The target is bacterial 6-carboxy-5,6,7,8-tetrahydropterin synthase.

Target sequence: MFRLSINDHIMIAHSLPDPFFGPAQHMHGATLAVEAHFETAELDSHGVVLDIGRAGEILSAALDPLRYANLDEHPDFAGKISTTEVIAAHIGSRLRAALADRPDISIAVTLDENPNARVTYTVPPAPTLHPADPGPRQV

Starting minibinder sequence: QQFVEFYLDPNLSKEEKYEKIKKSPKIAPEDREDIIERAKKKSPEGLKRIREVQKEYPDMGGGAFFMLAILALNGSEEQFESMLD

Predicted starting complex, target first:
């Protein structure tokens, strides 16, 4: 397996409104370090997993709606607690959609809010599509 | 990667809150420039509010600045000021 990793970061404001989270239940600002992983068993005709420039653009586009966002007011997090896990899953789903043309590439997203702990979300494989398939089911 | 986090405990005294604002961690110059650039494009009124609060808190550290900038870009800069009460 070959893995291409691209790093970035975002800065957000949010609250986790549940006593479980202690002080984090109140509004606070945080940096999230982001690492996107793109894996494949076989290299393409240029000998790469994915063009590094494209990978960087795809990650940046997935992060752009979150940059300097108040996640408590962000429509994509409505009705959710914007934990590190929920944010990682949001980014991962956007990366999966951006690489719909490359279902052979496995995707994972790692987020760090501090240097001592990180969350990794492994994006589920894209659905297998056959010429006769009507498309993905609802839900 | 520099991790910046900013939180004002509501139970702190006003003096303790001001010291936290002053001593909040620095942010990278490129992140500070990026916040300002986005404010210019997306919220000229937000940029104006950021500059007005900076005049009131000339010793503001980087962590407090990024929190203010985020709230101002989202039209919530009054929330930052209320945290000081």
């Amino acid at each position: 397996m070959f893995r291409l990793s691209i790093n970035d970061h975002i800065m957000i404001a949010h609250s986790l409104p549940d006593p479980f989270f202690g002080p984090a239940q109140h509004m606070h600002g945080a940096t999230l370090a982001v690492e996107a992983h793109f894996e494949t068993a076989e290299l393409d005709s240029h000998g790469v997993v994915l063009d590094i420039g494209r990978a960087g653009e795809i990650l940046s586009a997935a992060l752009d709606p979150l940059r300097y966002a108040n996640l408590d007011e962000h429509p994509d997090f409505a009705g959710k607690i914007s934990t590190t896990e929920v944010i990682a899953a949001h980014i991962g789903s956007r990366l999966r959609a951006a690489l719909a043309d490359r279902p052979d590439i496995s995707i994972a997203v790692t987020l760090d809010e501090n240097p001592n702990a990180r969350v990794t979300y492994t994006v589920p494989p894209a659905p297998t599509l056959h010429p006769a398939d009507p498309g993905p089911r609802q839900v | 990667q520099q991790f910046v986090e900013f939180y004002l405990d509501p139970n702190l005294s006003k003096e303790e809150k001001y010291e936290k604002i002053k001593k909040s961690p620095k942010i990278a110059p490129e992140d500070r420039e990026d916040i300002i650039e986005r404010a210019k494009k997306k919220s000229p009124e937000g940029l104006k509010r950021i500059r007005e609060v900076q005049k009131e808190y000339p010793d503001m550290g980087g962590g407090a600045f990024f929190m203010l900038a985020i709230l101002a870009l989202n039209g919530s800069e009054e929330q930052f000021e209320s945290m000081l009460d």

All structures here are computed, and each outcome rests on how a predicted interface scores, with no affinity measured.

## Mutant 1: N74F

N74F is predicted to diminish binding severely. In the starting design, which serves as the first template, N74 on helix 4 hydrogen-bonds to the backbone of target Y68 and rests against target N70. The mutant cannot be placed reliably on the target, plausibly because phenylalanine adds bulk and cannot make that bond. The template is unchanged.

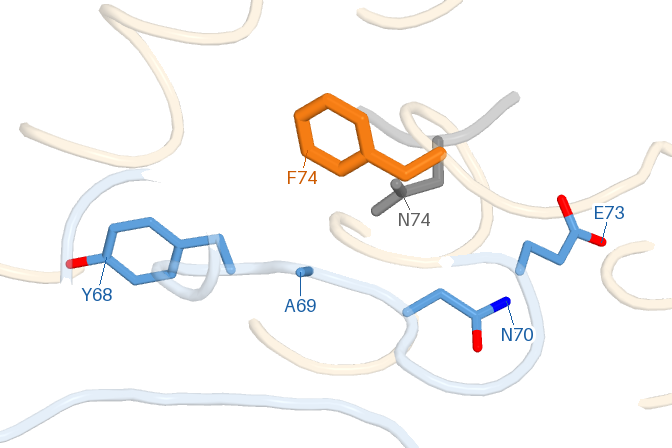
N74F beside target Y68, A69, N70 and E73, with the old side chain in gray, the new one in orange and target residues in blue. Here and below, any dashes link polar atoms that lie close in one sampled model; the text counts only contacts that most of the models share.

## Mutant 2: Q1S

Q1S is predicted to be tolerated, scoring about level with the template. The N-terminal glutamine lies against target H9 and A33, whereas serine finds no lasting partner; elsewhere, binder I27 gains contact with target M11. The glutamine's contacts therefore seem dispensable, but the edit is not kept.

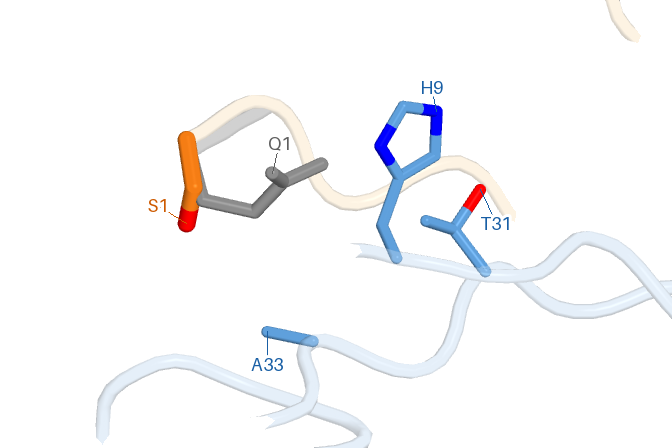
Q1S with target H9, T31 and A33.

## Mutant 3: R38V

R38V is predicted to boost binding and enters the template. On helix 2, arginine forms a salt bridge with target D64 and touches target R67 and Y68, bringing two positive charges close together. Valine keeps only the Y68 contact. In this background, relief of the repulsion may outweigh the lost salt bridge.

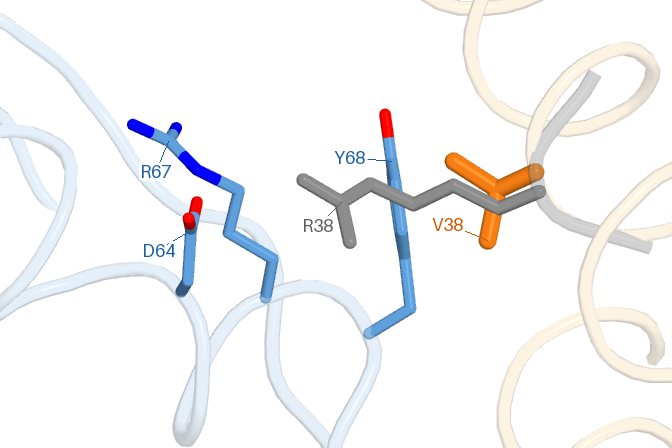
R38V near target D64, R67 and Y68.

## Mutant 4: Q1H/V4T/F6H

Q1H/V4T/F6H scores below the template and is set aside. V4 and F6, on the binder's first strand, make backbone hydrogen bonds with target T31 and G29, as paired β-strands do. These bonds disappear, all three new residues merely graze the target, and binder F3 loses target A33, D112 and N114. The side chains probably influence how the strand seats, although no single edit can be blamed.

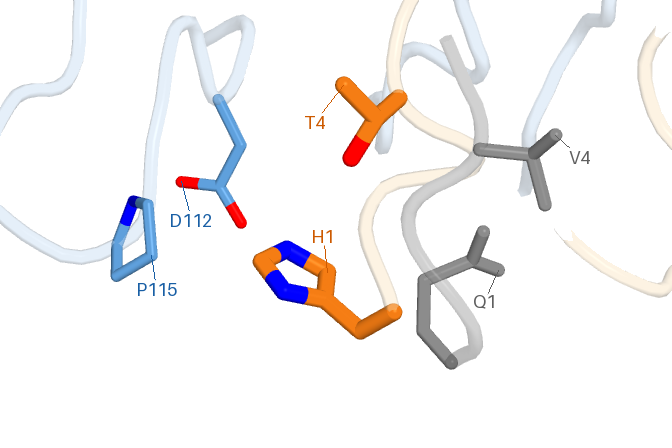
Q1H and V4T near target D112 and P115, with the old binder overlaid on the new pose.

## Mutant 5: I35L/N74S/Q79E

I35L/N74S/Q79E is predicted to be highly damaging and is discarded. In the template, I35 on helix 2 meets target Y68, N74 bonds to that residue's backbone, and Q79 on helix 5 touches target M27. Serine may be too short to replace N74, but with three edits and no dependable model of the complex, the cause is uncertain.

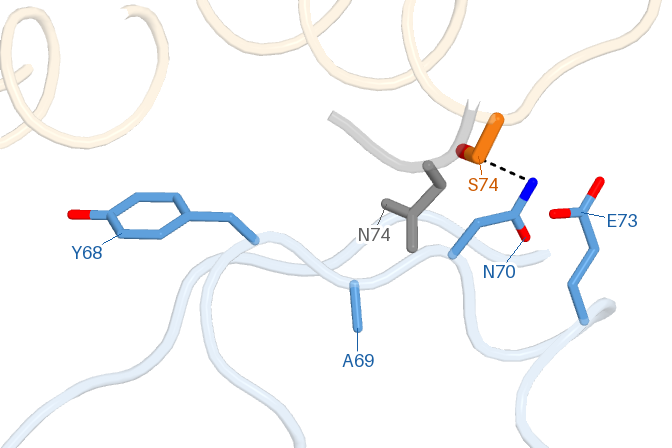
N74S beside target Y68, A69, N70 and E73.

## Mutant 6: V38R/F66M/S76N

V38R/F66M/S76N scores above the template and replaces it. On helix 4, M66 covers target M11, G29 and A30 as phenylalanine did, perhaps fitting more easily through its flexibility. Loop residue N76 retains serine's hydrogen bond to target E73 and adds one to target N70. The restored R38 lies against target Y68. Since valine was favored there in isolation, the gain probably comes from one or both of the other edits.

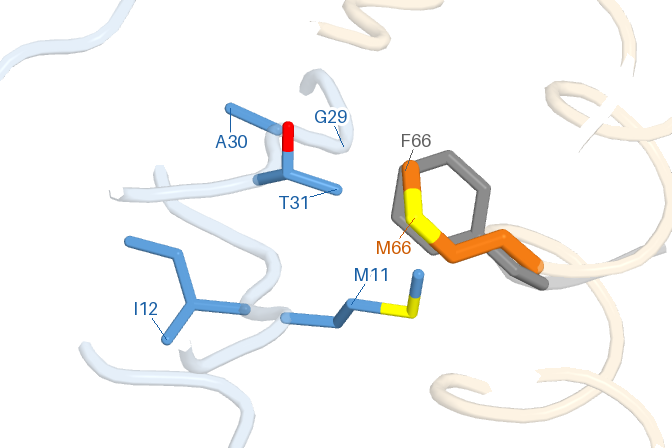
F66M among target M11, I12, G29, A30 and T31.

## Mutant 7: F3A

F3A is predicted to diminish binding. From the binder's N-terminal loop, the phenyl ring spans target A33 and the stretch from D112 to P115. Alanine only brushes this area, and a new contact between binder L71 and target M27 apparently fails to make up for the lost surface. The template keeps F3.

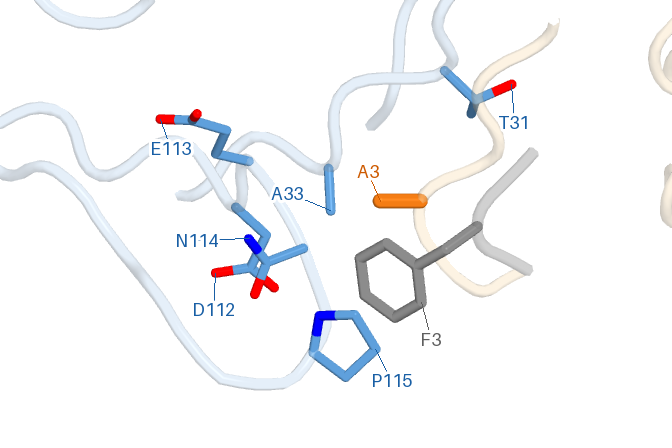
F3A with target T31, A33 and D112 to P115.

## Mutant 8: I35V

I35V scores below the template and is not retained. Both side chains reach target Y68 from helix 2, and binder Y7 even gains contact with target A24, so the contacts alone do not explain the result. The smaller valine may sit less snugly against the tyrosine.

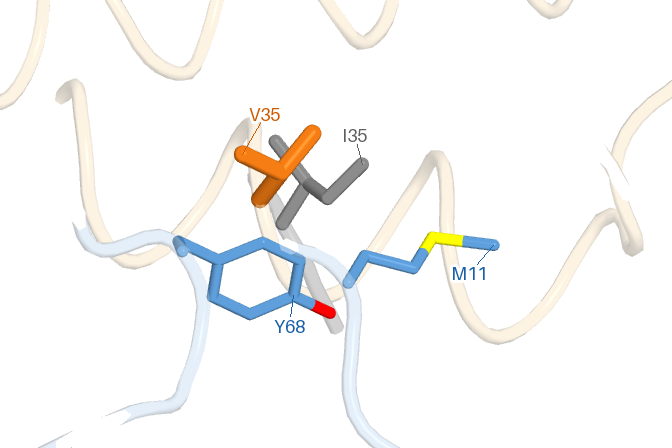
I35V near target M11 and Y68.

## Mutant 9: F3Y/R49K/M67L

F3Y/R49K/M67L is predicted to be advantageous, and all three edits are carried forward. Y3 gives up target A33 but still lies along target D112 to P115 and adds a hydrogen bond to D112, presumably through its hydroxyl. On helix 4, L67 keeps target M27 and H28 and also reaches G29. Position 49, on helix 3, has no stable target contact before or after, while binder R38 gains contact with target R67. F3Y and M67L are the likelier contributors, though neither is tested alone.

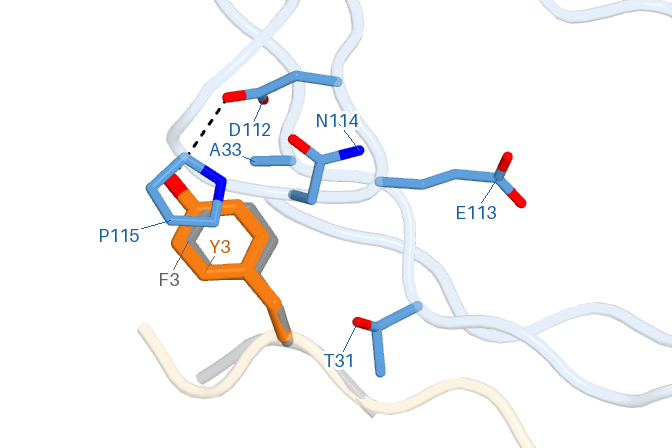
F3Y with target T31, A33 and D112 to P115.

## Mutant 10: I27V

I27V is predicted to be damaging, so the template stands. This binder loop residue touches target M11 with either side chain, leaving no clear explanation in the contacts. Valine may simply bury less of the nonpolar methionine.

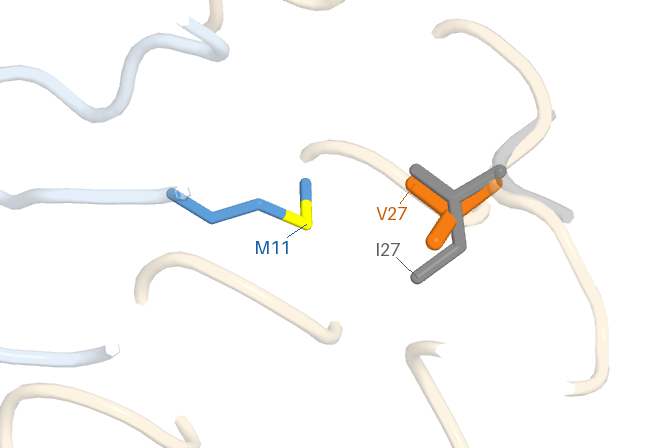
I27V beside target M11.

## Mutant 11: Q1Y/I70Q/L73Y

Q1Y/I70Q/L73Y scores far below the template, yields no trustworthy bound arrangement and is dropped. In the template, Q1 touches target H9 and A33, while on helix 4, I70 nestles among target M11, I12, A13 and Y68, and L73 skims Y68. Placing polar glutamine in that hydrophobic patch is a plausible cause, but either new tyrosine could also interfere.

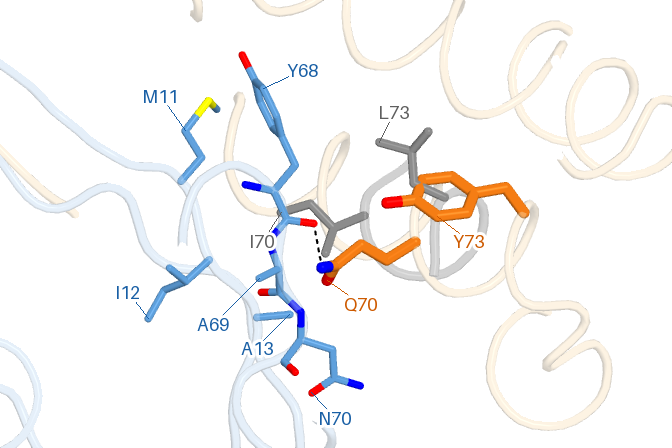
I70Q and L73Y with target M11 to A13 and Y68 to N70.

## Mutant 12: D31M/M66I/N74V

D31M/M66I/N74V is predicted to diminish binding sharply and is not adopted. No reliable complex emerges, so only the old contacts offer clues. Nonpolar side chains cannot reproduce the hydrogen bonds from D31, on helix 2, to target H9 or from N74 to the target Y68 backbone. The β-branched I66 may also fit poorly over target M11, G29 and A30.

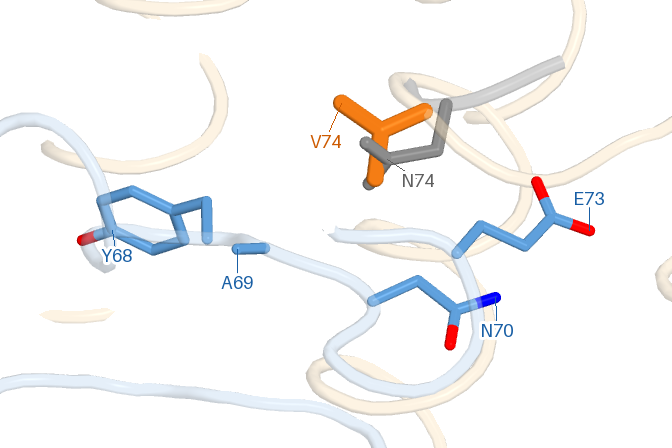
N74V beside target Y68, A69, N70 and E73.

## Mutant 13: M66W

M66W is predicted to be severely damaging. Tryptophan keeps target M11, G29 and A30 and adds I12, and binder Y3 gains target A33. However, binder L67 loses target G29, binder I70 loses target M11, and binder Q2 loses its backbone hydrogen bond to target T31. Since this site accepts phenylalanine and methionine, the larger indole probably wedges its neighbors away. M66 stays in the template.

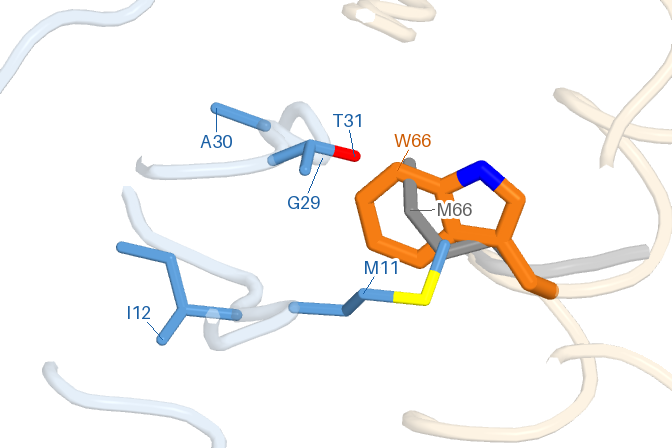
M66W among target M11, I12, G29, A30 and T31.

## Mutant 14: Q1S/D34A/N76F

Q1S/D34A/N76F scores below the template and is rejected. S1 again releases target H9 and A33. On helix 2, A34 loses aspartate's hydrogen bond to target Y68 and scarcely reaches it, while F76 leans on target E73 without bonding to it or N70. Binder Q2 and V4 also each lose a hydrogen bond to target T31, despite new contacts at target P23, H26 and A69. As Q1S alone was tolerated earlier, the other two edits are the likelier cause.

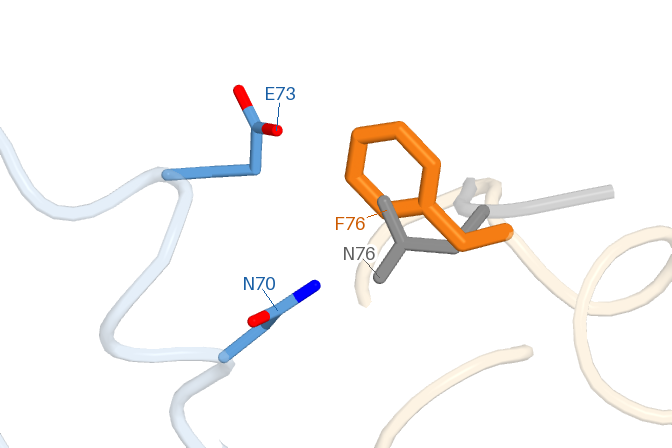
N76F near target N70 and E73.

## Mutant 15: I35M/M66A/I70L

I35M/M66A/I70L is predicted to diminish binding greatly, leaving the template in place. A66 loses target G29 and A30 and hardly reaches M11, and L70 also loses M11 while keeping target I12, A13 and Y68. M35 adds target M11 to its Y68 contact, but the salt bridge from binder R38 to target D64 and the bond from binder Q2 to target T31 vanish. An underfilled hydrophobic center is a reasonable explanation, though the edits cannot be separated.

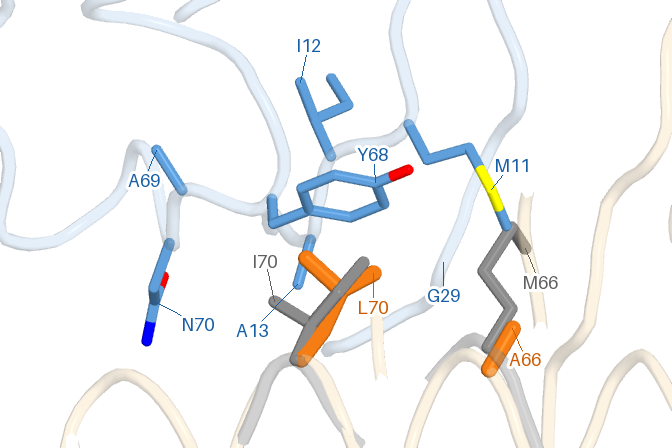
I70L and M66A with target M11 to A13, G29 and Y68 to N70.

## Mutant 16: D31E/M66V/I70F

D31E/M66V/I70F scores far below the template and is not kept. Its placement on the target is too uncertain to reveal new contacts. Glutamate may be too long for the bond to target H9, valine too short to cover target M11, G29 and A30, and phenylalanine too bulky between target A13 and Y68.

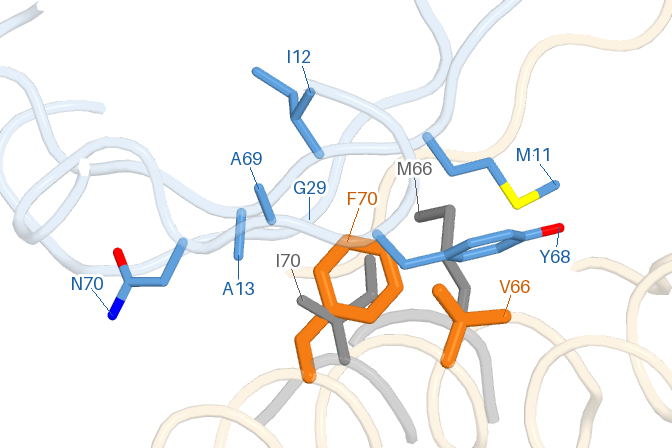
I70F and M66V with target M11 to A13, G29 and Y68 to N70.

## The final design and the target's preferences

The best design is mutant 9, which differs from the start by F3Y/R49K/F66M/M67L/S76N. It scores far above the starting design, and its interface is predicted with confidence.

Final sequence: QQYVEFYLDPNLSKEEKYEKIKKSPKIAPEDREDIIERAKKKSPEGLKKIREVQKEYPDMGGGAFMLLAILALNGNEEQFESMLD

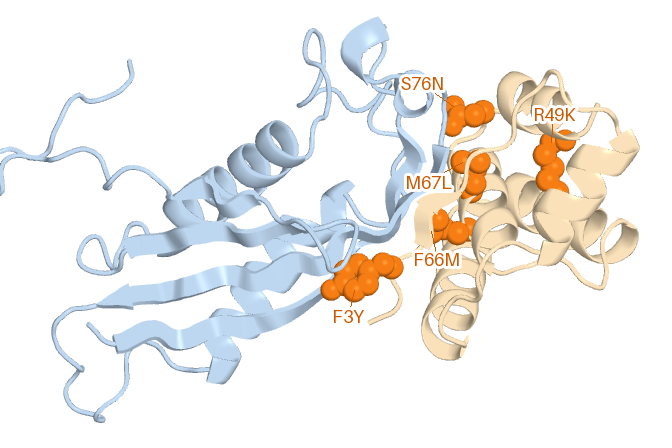
The final complex, with the target in pale blue, the binder in pale orange and side chains that differ from the start as orange spheres.

The predictions favor a closely fitted hydrophobic center, with binder M66, L67 and I70 covering target M11 to A13, M27 to A30 and Y68. Beside it, isoleucine is preferred to valine at binder positions 27 and 35. They also favor a strand that pairs binder V4 and F6 with target T31 and G29, preceded by an aromatic residue at position 3 against target D112 to P115.

Around this center, the best-scoring design uses short polar side chains: D31 for target H9, D34 and N74 for target Y68, and N76 for target N70 and E73. Binder position 1 accepts serine, and position 38 accommodates arginine, although valine scores higher in the only direct comparison.

The predictions argue against tryptophan at binder position 66, alanine at 3 and phenylalanine at 74. Less directly, combined edits caution against small or β-branched residues at 66, replacing I70, disturbing the paired strand and removing the peripheral hydrogen bonds, particularly that of N74.